# Design review: a helical minibinder against a DUF192 domain protein from Shewanella

Phe86 is the only phenylalanine at this site on the target, a bulky aromatic ring on a loop in otherwise mixed surroundings. Near it run strand residues Met82, Ser84 and Cys85 and the loop residues Pro46, Cys47 and Asn48. His51, Leu53 and Ala80 add further nonpolar surface. Around these sits a strongly basic group: Arg26, Lys72, Lys74, Arg81 and Lys89. A binder here has to satisfy both greasy patches and positive charge.

The target is a DUF192 domain-containing protein from Shewanella, and the sequence may be one domain of it.

Target sequence: MNLISIKSDKGSSIDNVFYANKTLSRLKGLLGQSSLTMQQGLLIAPCNSVHTLGMKFDIDVIFLDKNNKVVKIKTSVKPARMTSCFSSKKVLELASGSAEYNNISIGDLLSW

The binder is a 79-residue, three-helix minibinder. The modelling gave no reliable placement for the starting design, so its contacts could not be described.

Starting binder sequence: NKEREELQEMIYETFKGYVSLLAKTIDSPEKFAKAIGNAYEEMLEIIEENNLDEKIQKRMVEARKEAIEEFKERVRKAQ

The predicted pose of the binder on its target:
């Protein structure tokens, strides 16, 4: 289990993000969870598409390029949906509202 | 190029898996009809936003059609 803290170049921080870079953890994703706190998330790499089938709550989906720059944001994605971004190499899933709360915008650079 | 093909394949495989799971896991025809209709709209958005090659578009269309047939067969066998 790989917990990381993701920081934006605007100074915000999301401190309890799971990093899913192994096949099994990438497939499992957030399945079985009842919610996420505003400090929790899931970073999936490599990845350019996600679906929310089997989830019980909405999420914010942030697409990152190879340099960890935000290239697309989909807020409040409902269960049983799919979204993708061709140029994305990583996907960050957060609690619904977290992108706005942490002032995350397209073009921001994330680090961890 | 090779990287473009790999990225498009990733999108296709995620979409194919998604619609297949809809067909395998939803029991209600009404709920399935809504979900697979939403998947059509999402497919069009994905194609447009990512400028997918025509060959990939056709494969996505076929994956959705296969999911619909898979659902119909599962319901038929359950009767």
């Amino acid at each position: 289990m790989n917990l990381i803290s993701i920081k934006s170049d605007k100074g915000s921080s999301i401190d309890n993000v799971f990093y899913a870079n192994k096949t099994l953890s990438r497939l499992k994703g957030l399945l079985g969870q009842s919610s996420l706190t505003m400090q929790q998330g899931l970073l999936i790499a490599p990845c350019n598409s996600v679906h929310t089938l089997g989830m019980k709550f909405d999420i914010d989906v942030i697409f990152l390029d190879k340099n960890n720059k935000v290239v697309k944001i989909k807020t409040s994605v409902k269960p049983a949906r799919m979204t993708s971004c061709f140029s994305s190499k990583k996907v960050l899933e957060l609690a619904s509202g977290s992108a706005e709360y942490n002032n995350i915008s397209i073009g921001d650079l994330l680090s961890w | 190029n090779k990287e473009r093909e790999e990225l498009q394949e990733m999108i296709y495989e995620t979409f194919k898996g998604y619609v297949s799971l809809l067909a395998k896991t939803i029991d209600s025809p009404e709920k399935f009809a809504k979900a697979i209709g939403n998947a059509y709209e999402e497919m069009l958005e994905i194609i447009e936003e990512n400028n997918l090659d025509e060959k990939i578009q056709k494969r996505m269309v076929e994956a959705r059609k296969e999911a619909i047939e898979e659902f119909k067969e599962r319901v038929r066998k359950a009767q």

The structures and the changes in binding described here are both a model's predictions; neither was observed in an experiment. Each trial was compared with the incumbent, the best design up to that point.

## 1. Isoleucine 11 to leucine, threonine 14 to tryptophan

Both mutations lay in the binder's helix 1. What Ile11 and Thr14 touched was unknown, because the incumbent had no dependable pose. Assuming the binder acquired both, the complex with the target was predicted to be less stable. The incumbent stood. The new pose was no more dependable, so no contact explains the loss. Leucine is close to isoleucine in size and character, whereas tryptophan is far bulkier than threonine and may have been hard to accommodate.

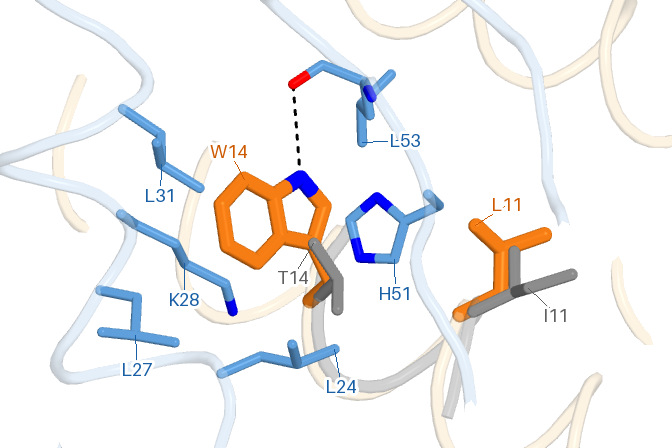
Isoleucine 11 to leucine and threonine 14 to tryptophan, old side chains gray, new ones orange and target residues blue, including His51 and Leu53, with the old binder laid onto the new pose. Here and below, any dashes link polar atoms that lie close in one sampled model; the description keeps to bonds found in a majority of the models.

## 2. Isoleucine 46 to tryptophan, asparagine 50 to threonine

These mutations were in helix 2, one turn apart. The contacts of Ile46 and Asn50 were likewise unknown. With both in place, the binder was predicted to match the incumbent, which was kept. Trp46 and Thr50 had no trustworthy contacts either, so the result shows only that the pair brought no predicted gain.

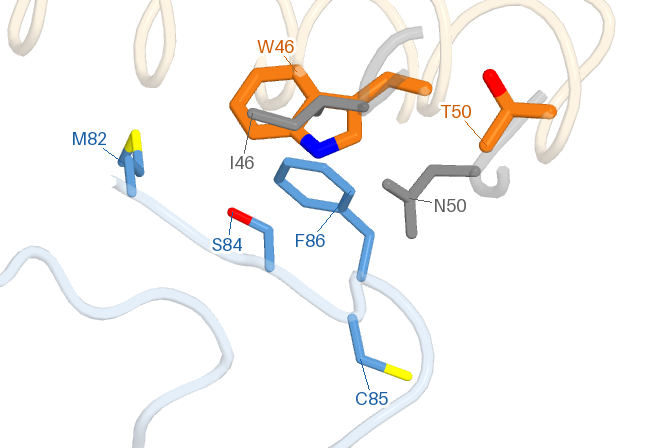
Isoleucine 46 to tryptophan and asparagine 50 to threonine, shown with target residues Met82, Ser84, Cys85 and Phe86.

## 3. Tyrosine 18 to valine, leucine 21 to valine

Both residues sat in helix 1, and neither Tyr18 nor Leu21 had a contact that could be relied on. Where both mutations were made, the binder's predicted affinity slipped, and the incumbent remained. The pose was still uncertain. Both changes shrank a side chain, and the first also removed an aromatic ring; a loss of nonpolar surface is a plausible cause, but the two effects cannot be separated.

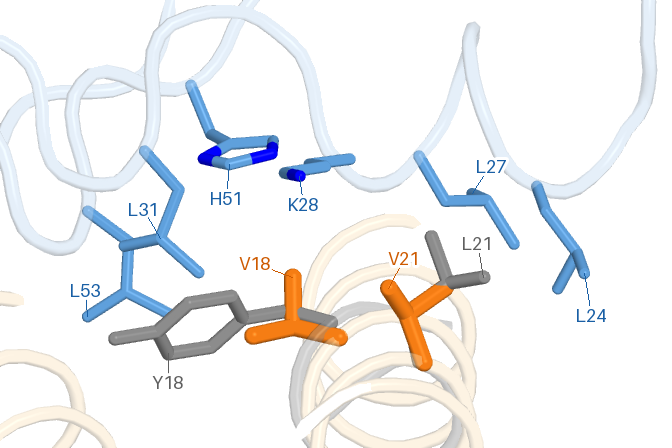
Tyrosine 18 to valine and leucine 21 to valine, near target residues including Leu24, Leu27, His51 and Leu53, with the old binder laid onto the new pose.

## 4. Glutamate 45 to lysine

This single mutation reversed a charge in helix 2. The partner of Glu45, if any, was unknown. Assuming the binder acquired lysine here, the complex was predicted to be less stable, so the incumbent was unchanged. Lys45 had no reliable placement. Because the target site is rich in lysine and arginine, added positive charge probably brought repulsion.

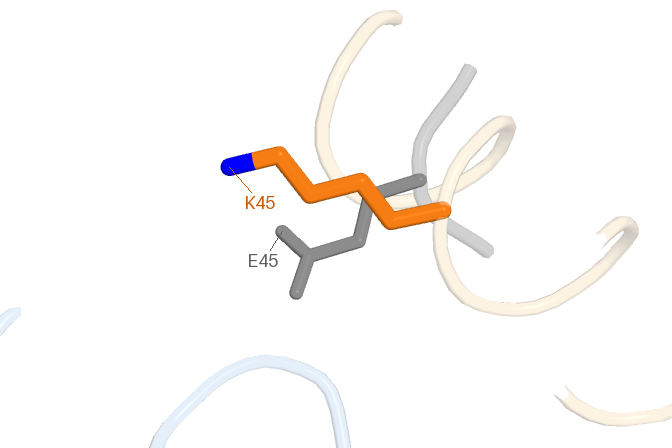
Glutamate 45 to lysine, with the old binder laid onto the new pose and no target residue close enough to be drawn.

## 5. Phenylalanine 15 to isoleucine, glutamate 42 to proline

One mutation was in helix 1 and the other in helix 2. The contacts of Phe15 and Glu42 were not known. With both in place, the binder was predicted to underperform the incumbent, which was retained. The new contacts were equally uncertain. Proline is poorly suited to the interior of a helix and may have disturbed helix 2, though the loss of the aromatic ring at 15 could also have contributed.

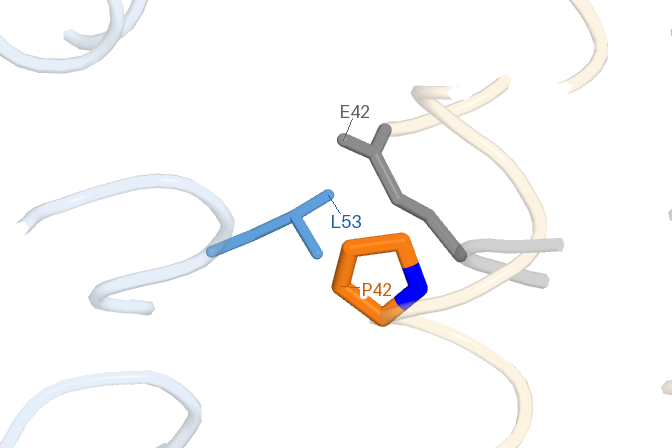
Glutamate 42 to proline, shown near target residue Leu53 with the old binder laid onto the new pose.

## 6. Tyrosine 18 to phenylalanine

This mutation removed only a hydroxyl group from helix 1. The contacts of Tyr18 were unknown. Where it was made, the binder's predicted affinity climbed by a large margin, and Phe18 was carried forward into a new incumbent. The model now gave a confident pose, with Phe18 against the target's His51, Arg81 and Met82. A purely nonpolar ring probably suits this partly greasy pocket better than one carrying a polar hydroxyl.

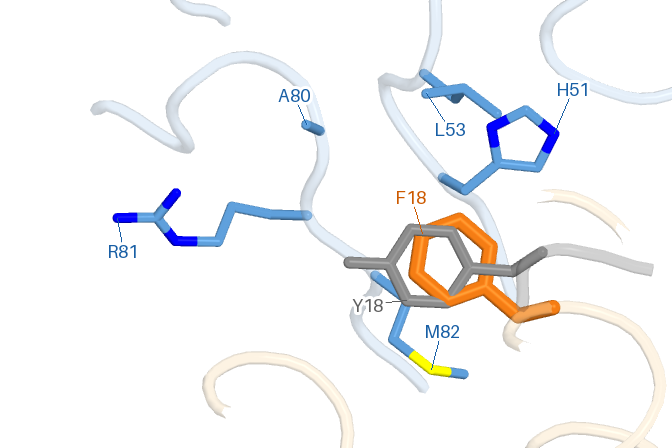
Tyrosine 18 to phenylalanine, shown with target residues His51, Leu53, Ala80, Arg81 and Met82.

## 7. Leucine 7 to glycine, asparagine 38 to aspartate

In the incumbent, Leu7 of helix 1 lay against the target's Phe86, and Asn38 of helix 2 lay against Arg81. Assuming the binder acquired both mutations, the complex was predicted to be more stable, and both were carried forward. Gly7 used its backbone to hydrogen-bond to the target's Asn48. The binder's Arg4 and Gln8 took up contact with Phe86, while Met10 moved from Phe86 to Pro46. Asp38 had no lasting contact. Removing the leucine side chain may have allowed a closer approach, but the pair was not tested separately.

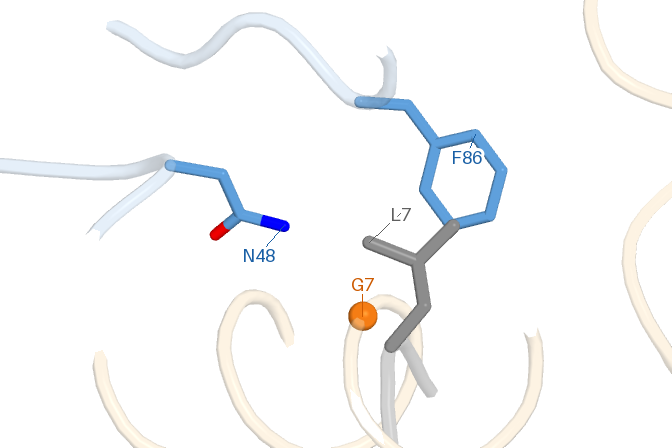
Leucine 7 to glycine, shown with target residues Asn48 and Phe86 and with the old binder laid onto the new pose.

## 8. Glycine 7 to isoleucine, phenylalanine 18 to isoleucine, isoleucine 46 to serine

Gly7 held its backbone hydrogen bond to the target's Asn48. Phe18 touched His51, Leu53, Ala80, Arg81 and Met82, and Ile46 rested on Ser84. With all three mutations in place, the binder was predicted to underperform the incumbent by a wide margin, and none was kept. The confident pose disappeared. Losing the aromatic ring, the small residue at 7 and the nonpolar side chain at 46 together plausibly undid the interface, with no way to divide the blame.

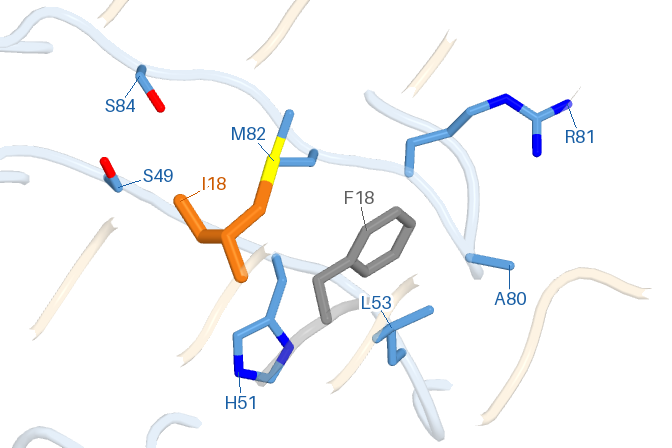
Phenylalanine 18 to isoleucine, shown with target residues including His51, Leu53, Ala80, Arg81 and Met82.

## 9. Glycine 17 to glutamate, leucine 22 to methionine, glutamate 42 to aspartate

Gly17 had no steady contact, and Leu22 lay against the target's Leu53. Glu42 formed a salt bridge with Lys72, touched Thr83 and hydrogen-bonded to the backbone of Ser84. Where all three mutations were made, the binder's predicted affinity climbed, and all were carried forward. Glu17 paired with Arg26, Met22 stayed on Leu53, and Asp42 switched to a salt bridge with Arg81 and a hydrogen bond to the backbone of Met82. Glu45 also gained a salt bridge with Lys74. Better-matched charges probably helped, but no single mutation can be credited.

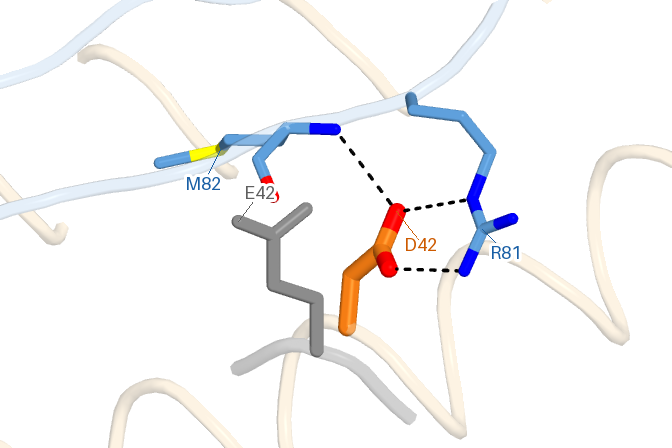
Glutamate 42 to aspartate, shown with target residues Arg81 and Met82 and with the old binder laid onto the new pose.

## 10. Glutamate 17 to aspartate, leucine 21 to glutamate

Glu17 formed a salt bridge with the target's Arg26, while Leu21 made only marginal contact with His51 and Leu53. Assuming the binder acquired both mutations, the complex was predicted to be as stable as before, and the incumbent stayed. Asp17, one carbon shorter, was left with a fleeting contact to Arg26, while Glu21 lay against Leu53. The Arg26 salt bridge may therefore contribute little, unless Glu21 offset its loss.

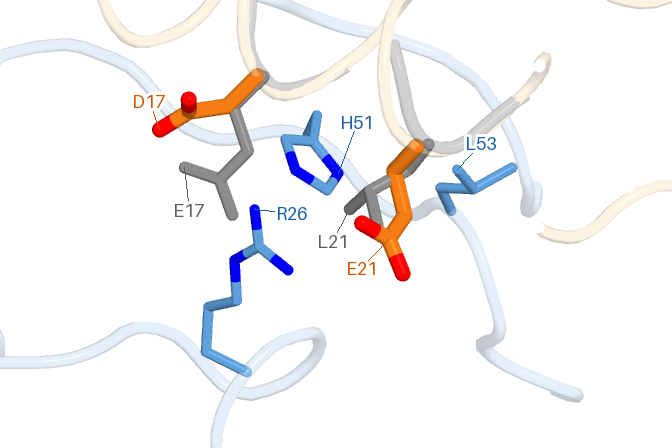
Glutamate 17 to aspartate and leucine 21 to glutamate, shown with target residues Arg26, His51 and Leu53.

## 11. Glutamate 45 to valine, isoleucine 46 to valine

Glu45 was paired with the target's Lys74, and Ile46 lay against Met82 and Ser84. With both mutations in place, the binder was predicted to match the incumbent, which was kept. Val45 lost the salt bridge, and Val46 held on to Ser84 alone. Thr14 gained contacts with Ser49 and Val50, and Asn50 gained a hydrogen bond to Ser84. These gains may have compensated for the losses.

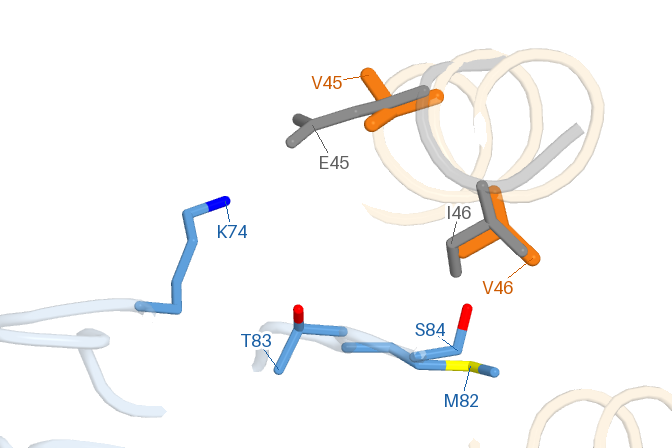
Isoleucine 46 to valine and glutamate 45 to valine, shown with target residues Lys74, Met82, Thr83 and Ser84.

## 12. Leucine 21 to phenylalanine, aspartate 42 to glutamate, glutamate 49 to arginine

Leu21 only grazed the target's His51 and Leu53. Asp42 bridged to Arg81 and hydrogen-bonded to the backbone of Met82, and Glu49 formed a salt bridge with Lys72. Where the three mutations were made, the binder's predicted affinity slipped, and the incumbent stood. Phe21 sat on Leu53, but Glu42 kept only a hydrogen bond to the backbone of Ser84, and Arg49 had no steady contact. Glu3 also lost its salt bridge with Lys89. Lost charge pairing is the likeliest common thread.

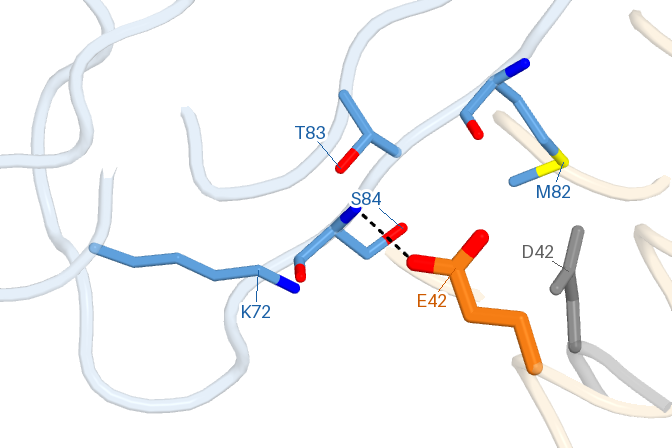
Aspartate 42 to glutamate, shown with target residues Lys72, Met82, Thr83 and Ser84 and with the old binder laid onto the new pose.

## 13. Alanine 35 to leucine, aspartate 38 to asparagine

Ala35 had no steady contact, and Asp38 lay against the target's Arg81. Assuming the binder acquired both mutations, the complex was predicted to be as stable as before, so the incumbent was unchanged. Leu35 reached Ala80, and Asn38 remained on Arg81. The charge at 38 appears to matter little, although Leu35's new contact could have masked a small cost.

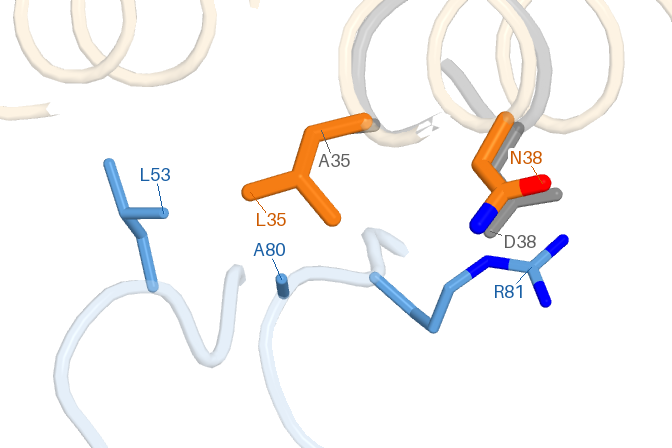
Aspartate 38 to asparagine and alanine 35 to leucine, shown with target residues Leu53, Ala80 and Arg81.

## 14. Arginine 4 to tyrosine

Arg4, near the start of helix 1, lay against the target's Phe86. With tyrosine in place, the binder was predicted to match the incumbent, which was retained. Tyr4 covered the same Phe86, though Glu17 lost its salt bridge with Arg26. Either side chain can evidently cover the ring in the model, so a positive charge at 4 seems unnecessary.

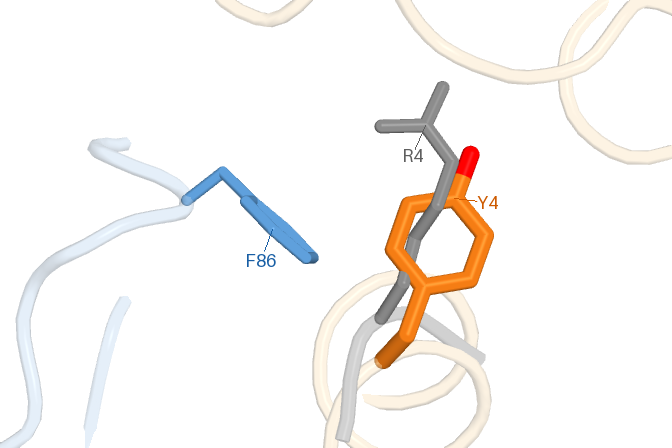
Arginine 4 to tyrosine, shown with target residue Phe86.

## 15. Glutamine 8 to leucine, aspartate 42 to asparagine, asparagine 50 to arginine

Gln8 lay against the target's Phe86. Asp42 held Arg81 and the backbone of Met82, and Asn50 touched Phe86 while hydrogen-bonding to its backbone. Where all three mutations were made, the binder's predicted affinity slipped badly, and none was kept. Leu8 and Arg50 still touched Phe86, but the Asn50 hydrogen bond was gone and Asn42 was reduced to a glancing contact with Met82. The Glu45 salt bridge with Lys74 also vanished. Asparagine's lack of negative charge probably contributed, though the three mutations remain entangled.

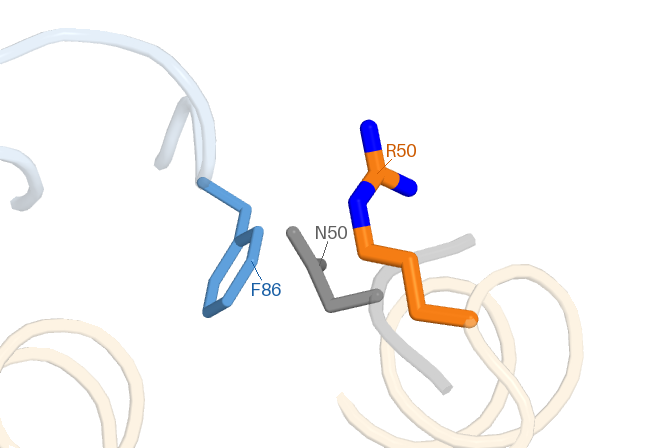
Asparagine 50 to arginine, shown with target residue Phe86 and with the old binder laid onto the new pose.

## 16. Lysine 65 to asparagine

Lys65, in helix 3, had no steady contact with the target. Assuming the binder acquired asparagine here, the complex was predicted to be as stable as before, and the incumbent remained. Asn65 made no steady contact either, which fits a position away from the interface.

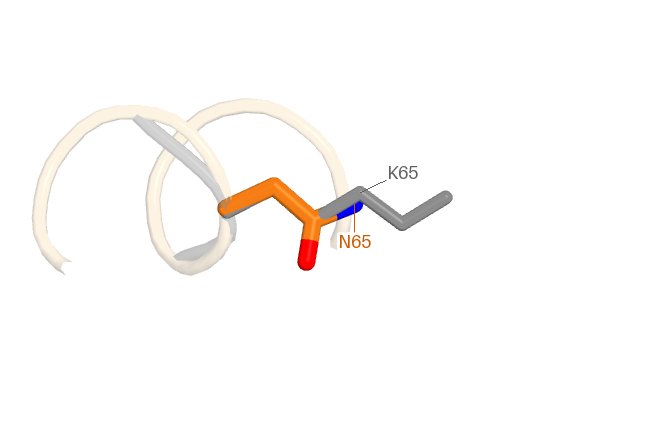
Lysine 65 to asparagine, with no target residue close enough to be drawn.

## 17. Methionine 10 to glutamine

Met10 lay against the target's Pro46, Cys47 and Asn48. With glutamine in place, the binder was predicted to match the incumbent, which was kept. Gln10 stayed on Cys47 and Asn48 and hydrogen-bonded to Asn48, but gave up Pro46. The polar contact probably balanced the lost nonpolar one.

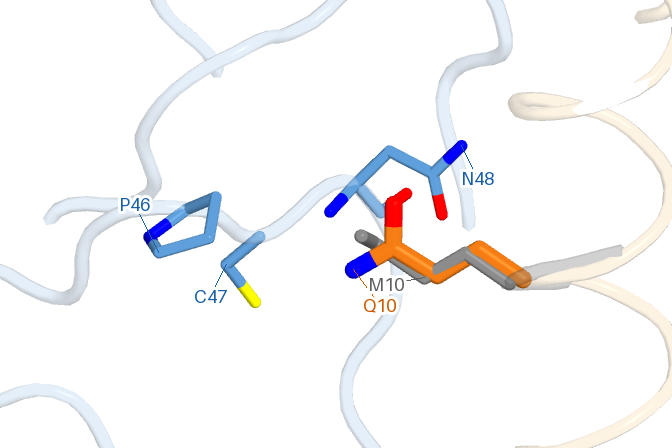
Methionine 10 to glutamine, shown with target residues Pro46, Cys47 and Asn48.

## The final design

The best design was the one set in trial 9. It combined Gly7, Glu17, Phe18, Met22, Asp38 and Asp42, and was predicted to bind far better than the starting design.

Final binder sequence: NKEREEGQEMIYETFKEFVSLMAKTIDSPEKFAKAIGDAYEDMLEIIEENNLDEKIQKRMVEARKEAIEEFKERVRKAQ

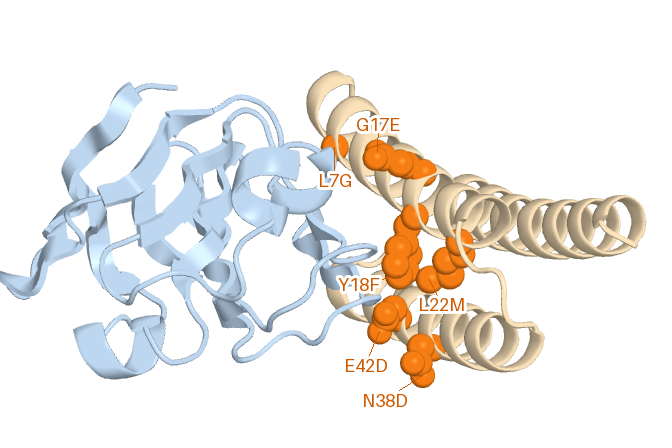
The whole final complex, target pale blue and binder pale orange, with the side chains that differ from the start as orange spheres.

## What this target wants from a binder

The predictions favor a two-helix interface with an aromatic, nonpolar residue at its center. Position 18 has the clearest evidence: removing tyrosine's hydroxyl alone brought a large predicted gain, and both trials with an aliphatic residue there did worse, though alongside other mutations. Phenylalanine is the choice to keep, against the target's His51, Leu53, Ala80, Arg81 and Met82.

Position 42 favors aspartate, facing Arg81 and the backbone of Met82. Proline, glutamate and asparagine there all appeared in weaker designs, but never alone. Negative charge also suits the basic surroundings at 45 and 49, facing Lys74 and Lys72. Lysine at 45 was unfavorable by itself, while valine was tolerated alongside a second mutation; arginine at 49 was tested only in a losing group. Glu3 makes a similar pairing with Lys89 but was never mutated.

Near Phe86 and Asn48, glycine at 7 is favored, with its backbone bonded to Asn48, though that evidence too comes from combined mutations. Asn50 is worth keeping for its hydrogen bond to the backbone of Phe86. Position 46 seems to want a nonpolar residue, with isoleucine or valine both acceptable.

Other positions leave room for choice. Arginine or tyrosine can cover Phe86 from position 4, and methionine or glutamine can serve at 10. The salt bridge from 17 to Arg26 looks dispensable. Above all, the predictions advise against adding positive charge opposite the target's lysines and against giving up the ring at 18.